Scientist: The target is a carrier domain-containing protein from Streptomyces, possibly just one domain of it, and the binder is an 80-residue minibinder.

Target: MEAQEEIERWVLSVCEKIGLRAADVNADFFEAGGNSLAAMKIISQAEETFGEDALPPDDLFSRSTVREIAACILANSGRAPVTSES

Starting binder: SEIELEFYFEFLDELADKIENAKDPDEIEDAEKMLDFAERKAEKFEDYINRNPEDGRGLREKLFALKAAIAALKKALKRR

Predicted structure:
């Protein structure tokens, strides 16, 4: 029941819809066949679903596995389970 | 930032090819949504450059070209 796992499944479903071969959370978006068009599709859908700047392009280029993409979205959606600052 | 602009140009190049070969109305509508999204992001990037001129040095011309390319593709989509 982790938000991370829910977002990972969402990312996998988007990858499949786009036509990528992402078999699991260790799959790399670009090695699975993602290009600039596919990247823009997932970035725009992430913002629609999770909020503005949920998946910045620089983050996608740096951390491009499904697990990493989901972690980026979770961190940027503003509802992280752990709030470390006061 | 300069890497981010190059990403947008690569995206537009791929999208232009998709627009030329598009046959489904859903593909056309999807392309329109993608272009609207890219346009909003370009405007935000321009605002950033206006607030941070040294970070945007040399990027203003590329950004102008990007916005012009987006507008051209939106016009091409309406012809479909």
């Amino acid at each position: 029941m982790e938000a991370q796992e829910e977002i990972e499944r969402w990312v996998l479903s988007v990858c499949e819809k786009i036509g990528l071969r992402a078999a699991d959370v260790n799959a790399d978006f670009f090695e699975a066949g993602g290009n600039s068009l596919a990247a823009m599709k997932i970035i725009s859908q992430a913002e629609e679903t999770f909020g503005e700047d949920a998946l910045p392009p620089d983050d996608l280029f740096s951390r491009s596995t499904v697990r990493e993409i989901a972690a980026c979205i979770l961190a940027n959606s503003g509802r992280a389970p752990v709030t470390s600052e006061s | 930032s300069e890497i981010e602009l190059e990403f947008y140009f690569e995206f537009l190049d791929e999208l232009a090819d998709k627009i030329e070969n598009a046959k489904d109305p859903d593909e056309i509508e999807d392309a329109e949504k993608m272009l609207d999204f890219a346009e909003r992001k370009a405007e935000k990037f321009e605002d950033y450059i206006n607030r941070n001129p040294e970070d945007g040095r040399g990027l203003r011309e590329k950004l102008f070209a990007l916005k012009a390319a987006i507008a051209a593709l939106k016009k091409a989509l309406k012809r479909r």

What is the site like?

Colleague: It is mostly helical. The target's Leu37, Ala39, Met40, Ile43, Pro57 and Phe61 form a hydrophobic patch, bordered by Asn35, Ser36 and the acidic Glu47, Glu52, Asp53 and Asp58. The binder's first two helices lie against it. Every structure and binding effect here comes from computer prediction, with nothing measured.

Scientist: Would Glu4Asp + Glu10Asp in the binder tighten or loosen its grip?

Colleague: Tighten it, the prediction says, so this design becomes the reference. Both first-helix acids get shorter. Position 4 stops resting on the target's Pro57 but stays near Asp58, a like charge. Position 10 keeps a hydrogen bond to the target's Ser36, now involving backbone. That may suit the site better, though either mutation could be responsible.

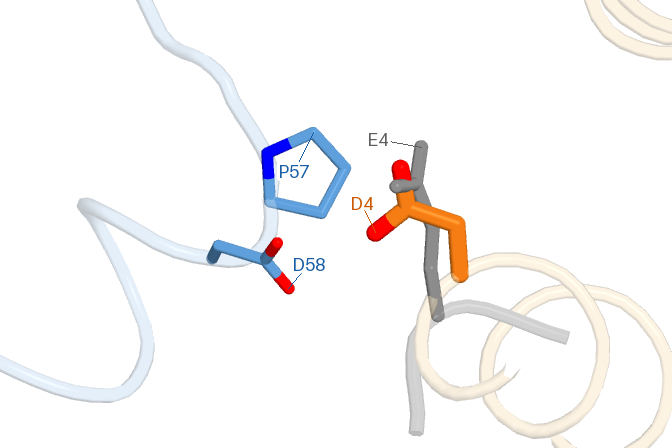
Glu4Asp beside the target's Pro57 and Asp58, with the old side chain gray, the new one orange and target residues blue. These views use one predicted model apiece and draw its polar contacts as dashes; some don't hold up in repeat predictions, and the text doesn't count them.

Scientist: Is Leu15Ile + Met34Arg bad news for binding?

Colleague: Yes, predicted binding suffers badly, and no reliable bound arrangement emerges. In the reference, Leu15 only grazes the target's Leu37, while Met34, on the second helix, lies against the target's Met40 and Lys41. Arginine would put a positive charge beside that lysine, a plausible cause.

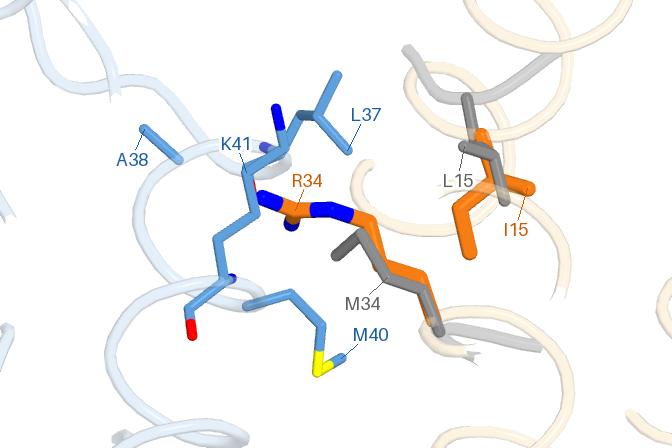
Met34Arg and Leu15Ile, overlaid on the reference pose, near the target's Leu37, Met40 and Lys41.

Scientist: Is Asp4Glu + Met34Leu a gain in affinity?

Colleague: No, predicted affinity is about unchanged, and the reference stays. Glu4 reaches the target's Pro57 and Asp58, but the binder's Asp10 loses its backbone hydrogen bond. Leu34 covers the target's Met40 and Lys41 as methionine does, suggesting another hydrophobic residue can serve there.

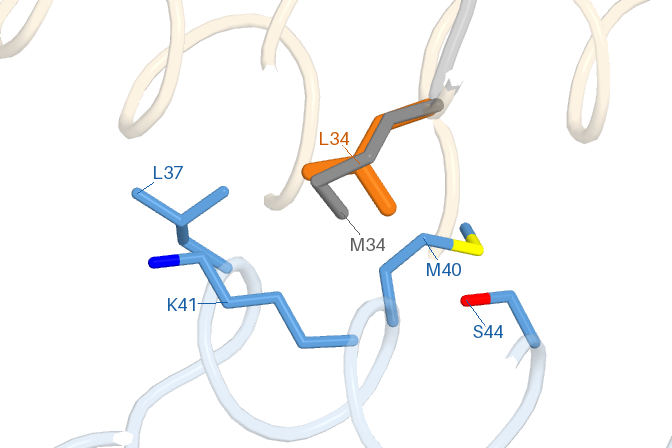
Met34Leu with the target's Leu37, Met40, Lys41 and Ser44.

Scientist: What would you expect Phe7Trp + Leu15Val to do to binding strength?

Colleague: Probably weaken it greatly. Phe7 nestles among the target's Ser36, Ala39, Met40, Ile43, Pro57 and Phe61, whereas tryptophan keeps only Pro57. Val15 has no lasting contact, and the binder's Tyr8 and Phe11 lose Met40 and Leu37, respectively. The larger ring may be displacing the first helix.

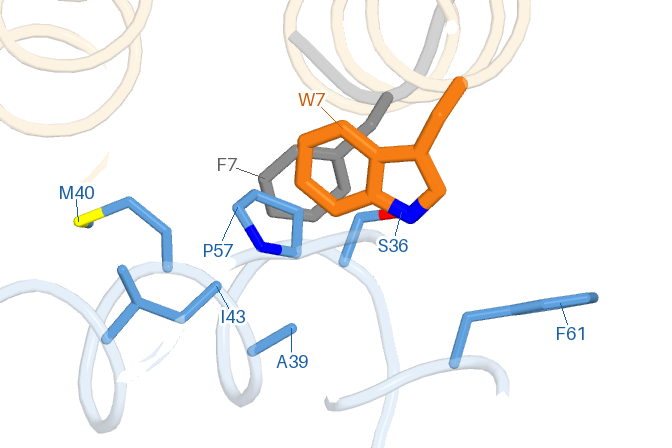
Phe7Trp among the target's Ala39, Met40, Ile43, Pro57 and Phe61.

Scientist: Would Glu14Pro + Met34Leu tighten or loosen the grip?

Colleague: Loosen it, in the model. Glu14 leans on the target's Leu37, while proline merely brushes Ser36. Leu34 again keeps methionine's contacts. I suspect the proline, which lacks the backbone amide hydrogen a helix relies on.

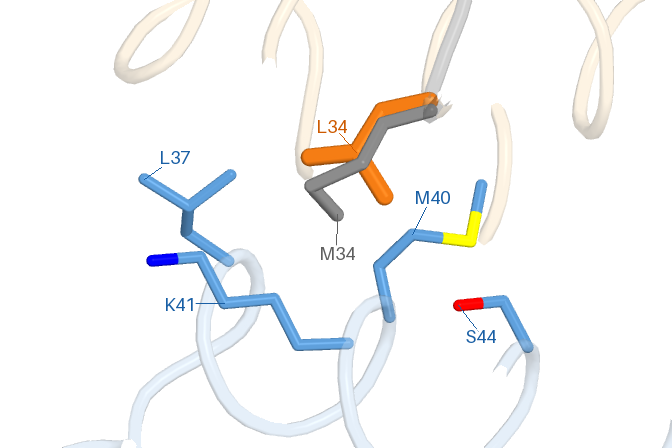
Met34Leu beside the target's Met40 and Lys41.

Scientist: Does Tyr8Arg + Lys41Arg spell trouble?

Colleague: Yes, computed binding falls sharply, with no dependable placement for the binder. In the reference, Tyr8 rests on the target's Met40, and the binder's Lys41 forms salt bridges with Glu47 and Asp53. Arginine preserves the charge at 41, so introducing a charge beside Met40 seems the likelier problem.

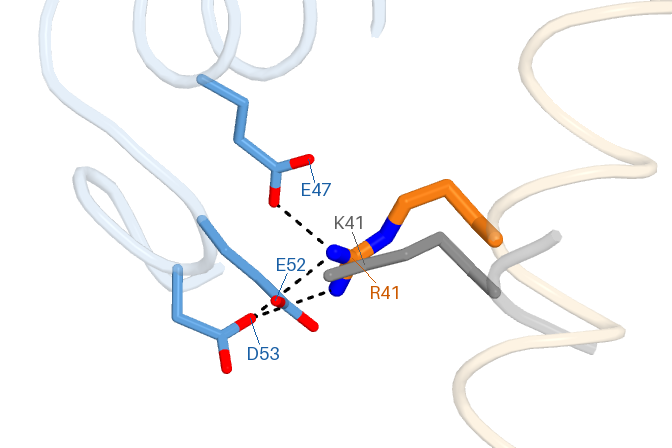
Lys41Arg with the target's Glu47, Glu52 and Asp53.

Scientist: Does Phe7Tyr + Met34Gln improve affinity?

Colleague: No, it greatly reduces predicted affinity, leaving the binding mode uncertain. Both original side chains touch the target's Met40, and both replacements are more polar. Burying a hydroxyl or amide without a hydrogen-bond partner is costly, which could apply at either position.

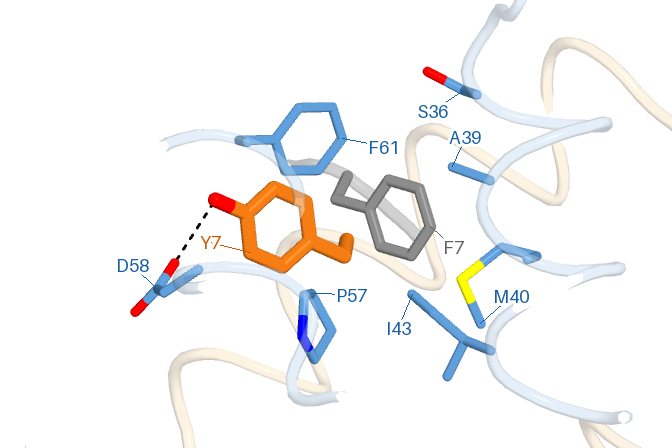
Phe7Tyr among the target's Ala39, Met40, Ile43, Pro57 and Phe61.

Scientist: What should Tyr8Glu + Phe37Asp do, if anything?

Colleague: Probably weaken binding drastically, and the model finds no convincing complex. The binder's Phe37 spans the target's Met40, Ile43, Ser44 and Glu47. Aspartate would remove that broad ring and put an acid near Glu47, while Glu8 would take another aromatic away from Met40.

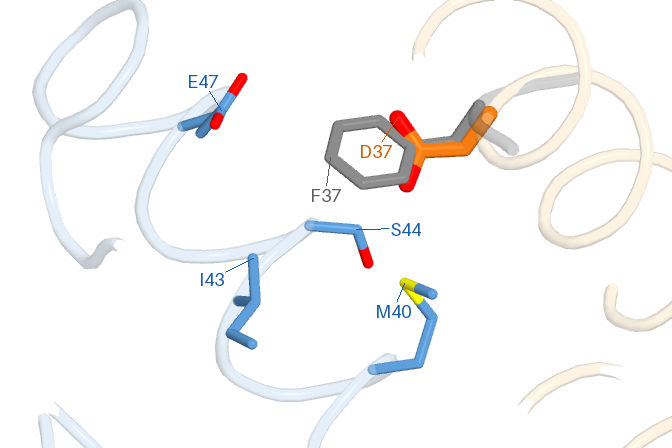
Phe37Asp, overlaid on the reference pose, with the target's Met40, Ile43, Ser44 and Glu47.

Scientist: Would Tyr8Asn + Phe37Trp make the hold tighter or looser?

Colleague: Much looser, by prediction, again without a trustworthy bound structure. Tryptophan is aromatic but may be too bulky for Phe37's place against the target's Met40 and Ile43. Alternatively, losing Tyr8's ring may be enough, since the arginine and glutamate designs lack it too.

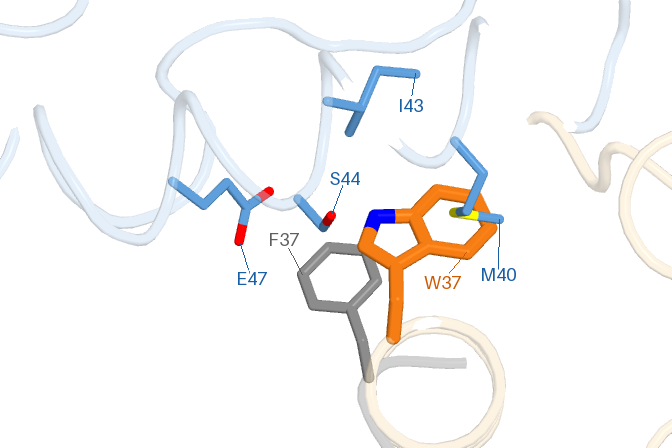
Phe37Trp, overlaid on the reference pose, with the target's Met40, Ile43, Ser44 and Glu47.

Scientist: Is Phe11Leu + Met34Leu bad for binding?

Colleague: Yes, modelled binding suffers heavily. Leu11 still touches the target's Leu37 and Met40, and Leu34 adds Leu37, but positions 10 and 11 both lose their backbone hydrogen bonds to Ser36. Since Leu34 also appears in a neutral design, suspicion falls on losing Phe11's ring.

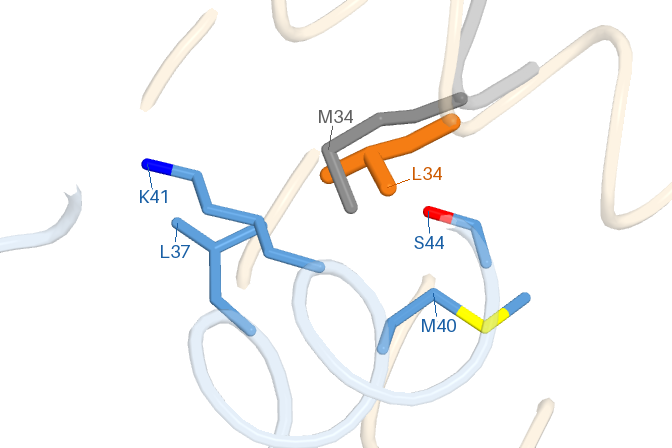
Met34Leu near the target's Leu37, Met40 and Lys41.

Scientist: Does Ser1Leu + Phe11Met raise affinity?

Colleague: No, predicted affinity drops steeply. Ser1, at the binder's tip, hardly meets the target's Asp58, and leucine makes no stable contact. Met11 reaches the target's Ser36, Leu37 and Met40, yet both backbone hydrogen bonds to Ser36 disappear again. A flexible chain may brace this region less well than a flat ring.

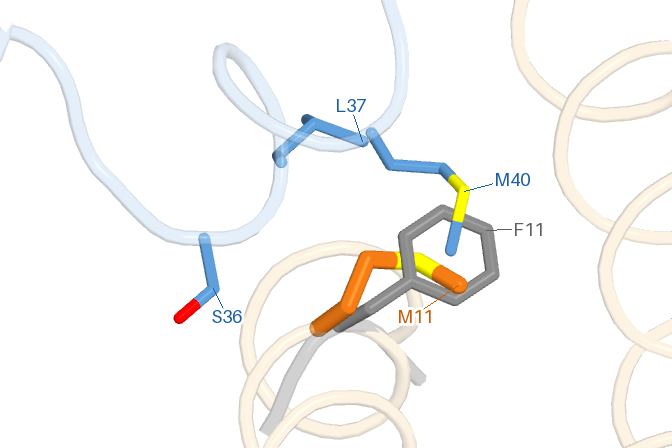
Phe11Met with the target's Ser36, Leu37 and Met40.

Scientist: What do you expect from Phe11His + Glu14Asp?

Colleague: Probably far weaker binding, with no well-defined docking. Histidine offers a ring, but a smaller, polar one, where Phe11 covers the target's Leu37 and Met40. Aspartate shortens a side chain that reaches Leu37 and also favors helices less. Either could contribute.

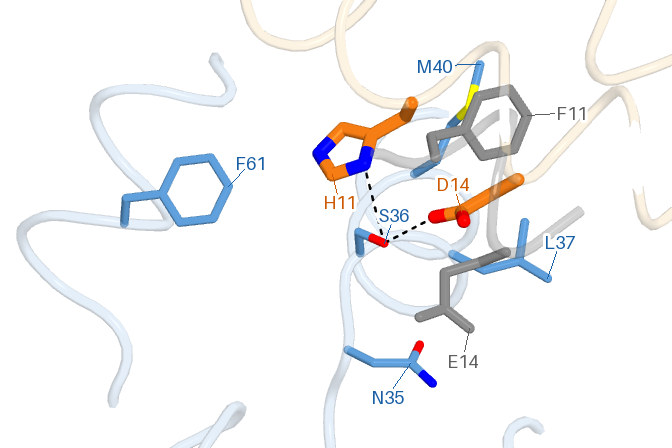
Phe11His and Glu14Asp near the target's Asn35, Ser36, Leu37 and Met40.

Scientist: Would Ile3Leu + Phe7Trp tighten or loosen the grip?

Colleague: Loosen it, according to the model. Position 3 gives up a faint contact with the target's Asp58. Trp7 keeps Ala39, Met40, Pro57 and Phe61 this time but misses Ser36 and Ile43, and the binder's Asp10 loses its hydrogen bond. Both tryptophan designs suggest that phenylalanine fits this hollow better.

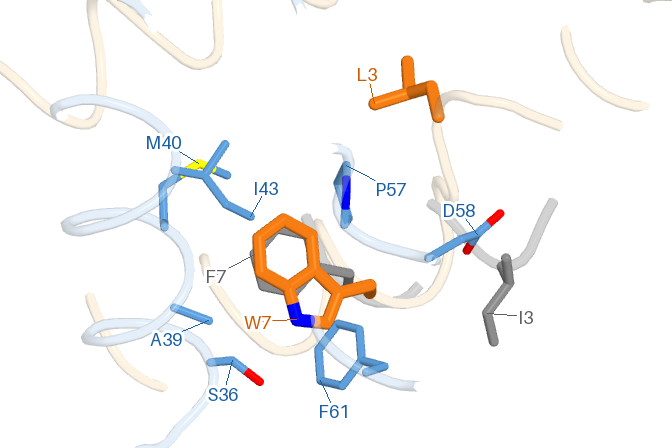
Phe7Trp and Ile3Leu with the target's Met40, Ile43, Pro57, Asp58 and Phe61.

Scientist: Is Asp10His + Lys44Gln bad news?

Colleague: Yes, predicted binding suffers. His10 only skims the target's Ser36, without aspartate's hydrogen bond. On the second helix, neutral Gln44 gives up lysine's salt bridge to the target's Glu52 and scarcely reaches it. Both polar links go together, so their effects can't be separated.

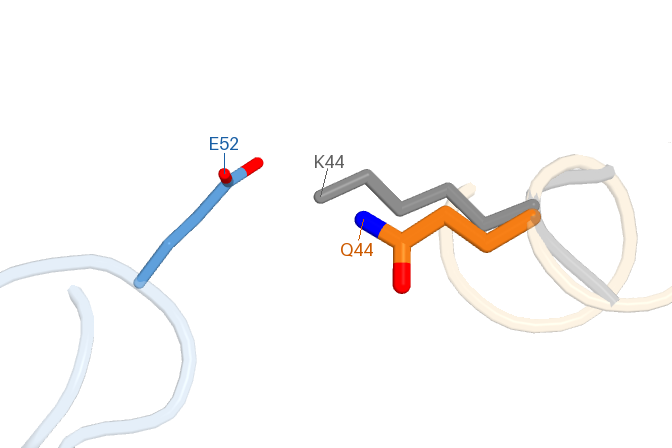
Lys44Gln beside the target's Glu52.

Scientist: Is Ile3Asn + Leu15Tyr a gain in affinity?

Colleague: No, it reduces predicted affinity. Asn3 gains a hydrogen bond to the target's Asp58, and Tyr15 settles against Ser36 and Leu37, which leucine hardly reaches. However, the binder's Phe7 and Asp10 lose their contacts with Ser36, and Lys18 leaves Leu37. The new contacts may come at the cost of better ones.

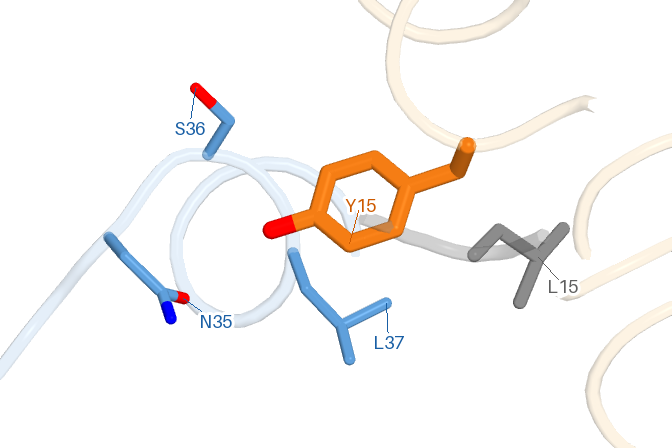
Leu15Tyr with the target's Asn35, Ser36 and Leu37.

Scientist: What would you expect Asn21Ala + Met34Ile to do to binding?

Colleague: Probably strengthen it greatly, making this design the reference. Neither residue at 21 makes steady contact with the target, though alanine may stabilize the helix. Ile34 keeps the target's Met40 and Lys41, and the binder's Phe11 gains packing against Ser36. A more rigid, branched side chain may fit better, but the contacts don't explain so large a gain, and neither mutation is isolated.

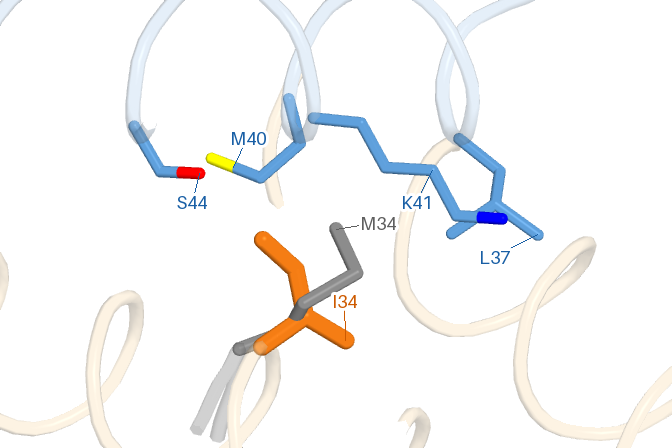
Met34Ile with the target's Leu37, Met40, Lys41 and Ser44.

Scientist: Which design is best overall?

Colleague: That one, carrying Glu4Asp + Glu10Asp + Asn21Ala + Met34Ile. It is predicted to bind far better than the start, with a confidently modelled interface.

Final binder: SEIDLEFYFDFLDELADKIEAAKDPDEIEDAEKILDFAERKAEKFEDYINRNPEDGRGLREKLFALKAAIAALKKALKRR

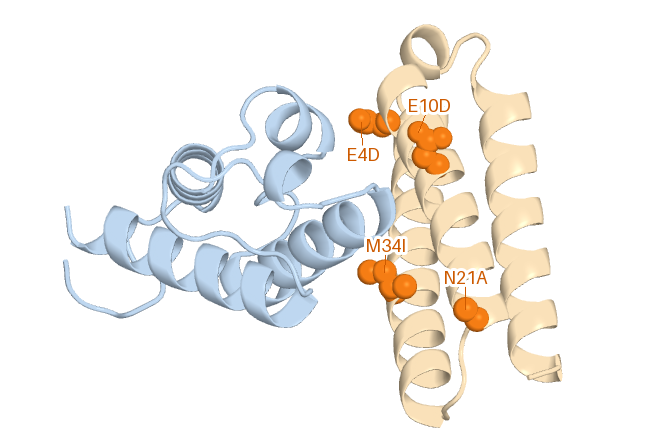
The final complex, with the target pale blue, the binder pale orange and side chains that differ from the start as orange spheres.

Scientist: So what does this target want from a binder?

Colleague: The predictions favor hydrophobic cover around the target's Met40. On the binder, that means phenylalanine at 7, 11 and 37, tyrosine at 8, and a nonpolar side chain at 34, with isoleucine in the best design. At the rim, they favor Asp10 hydrogen-bonding to the target's Ser36, and the binder's Lys41 and Lys44 pairing with the target's Glu47, Asp53 and Glu52.

They argue against charged or polar replacements in the hydrophobic core, tryptophan at 7 or 37, leucine or methionine at 11, and proline within the first helix. Because the mutations come in pairs, these preferences are inferences, best supported where several designs agree, as at 7, 8 and 11.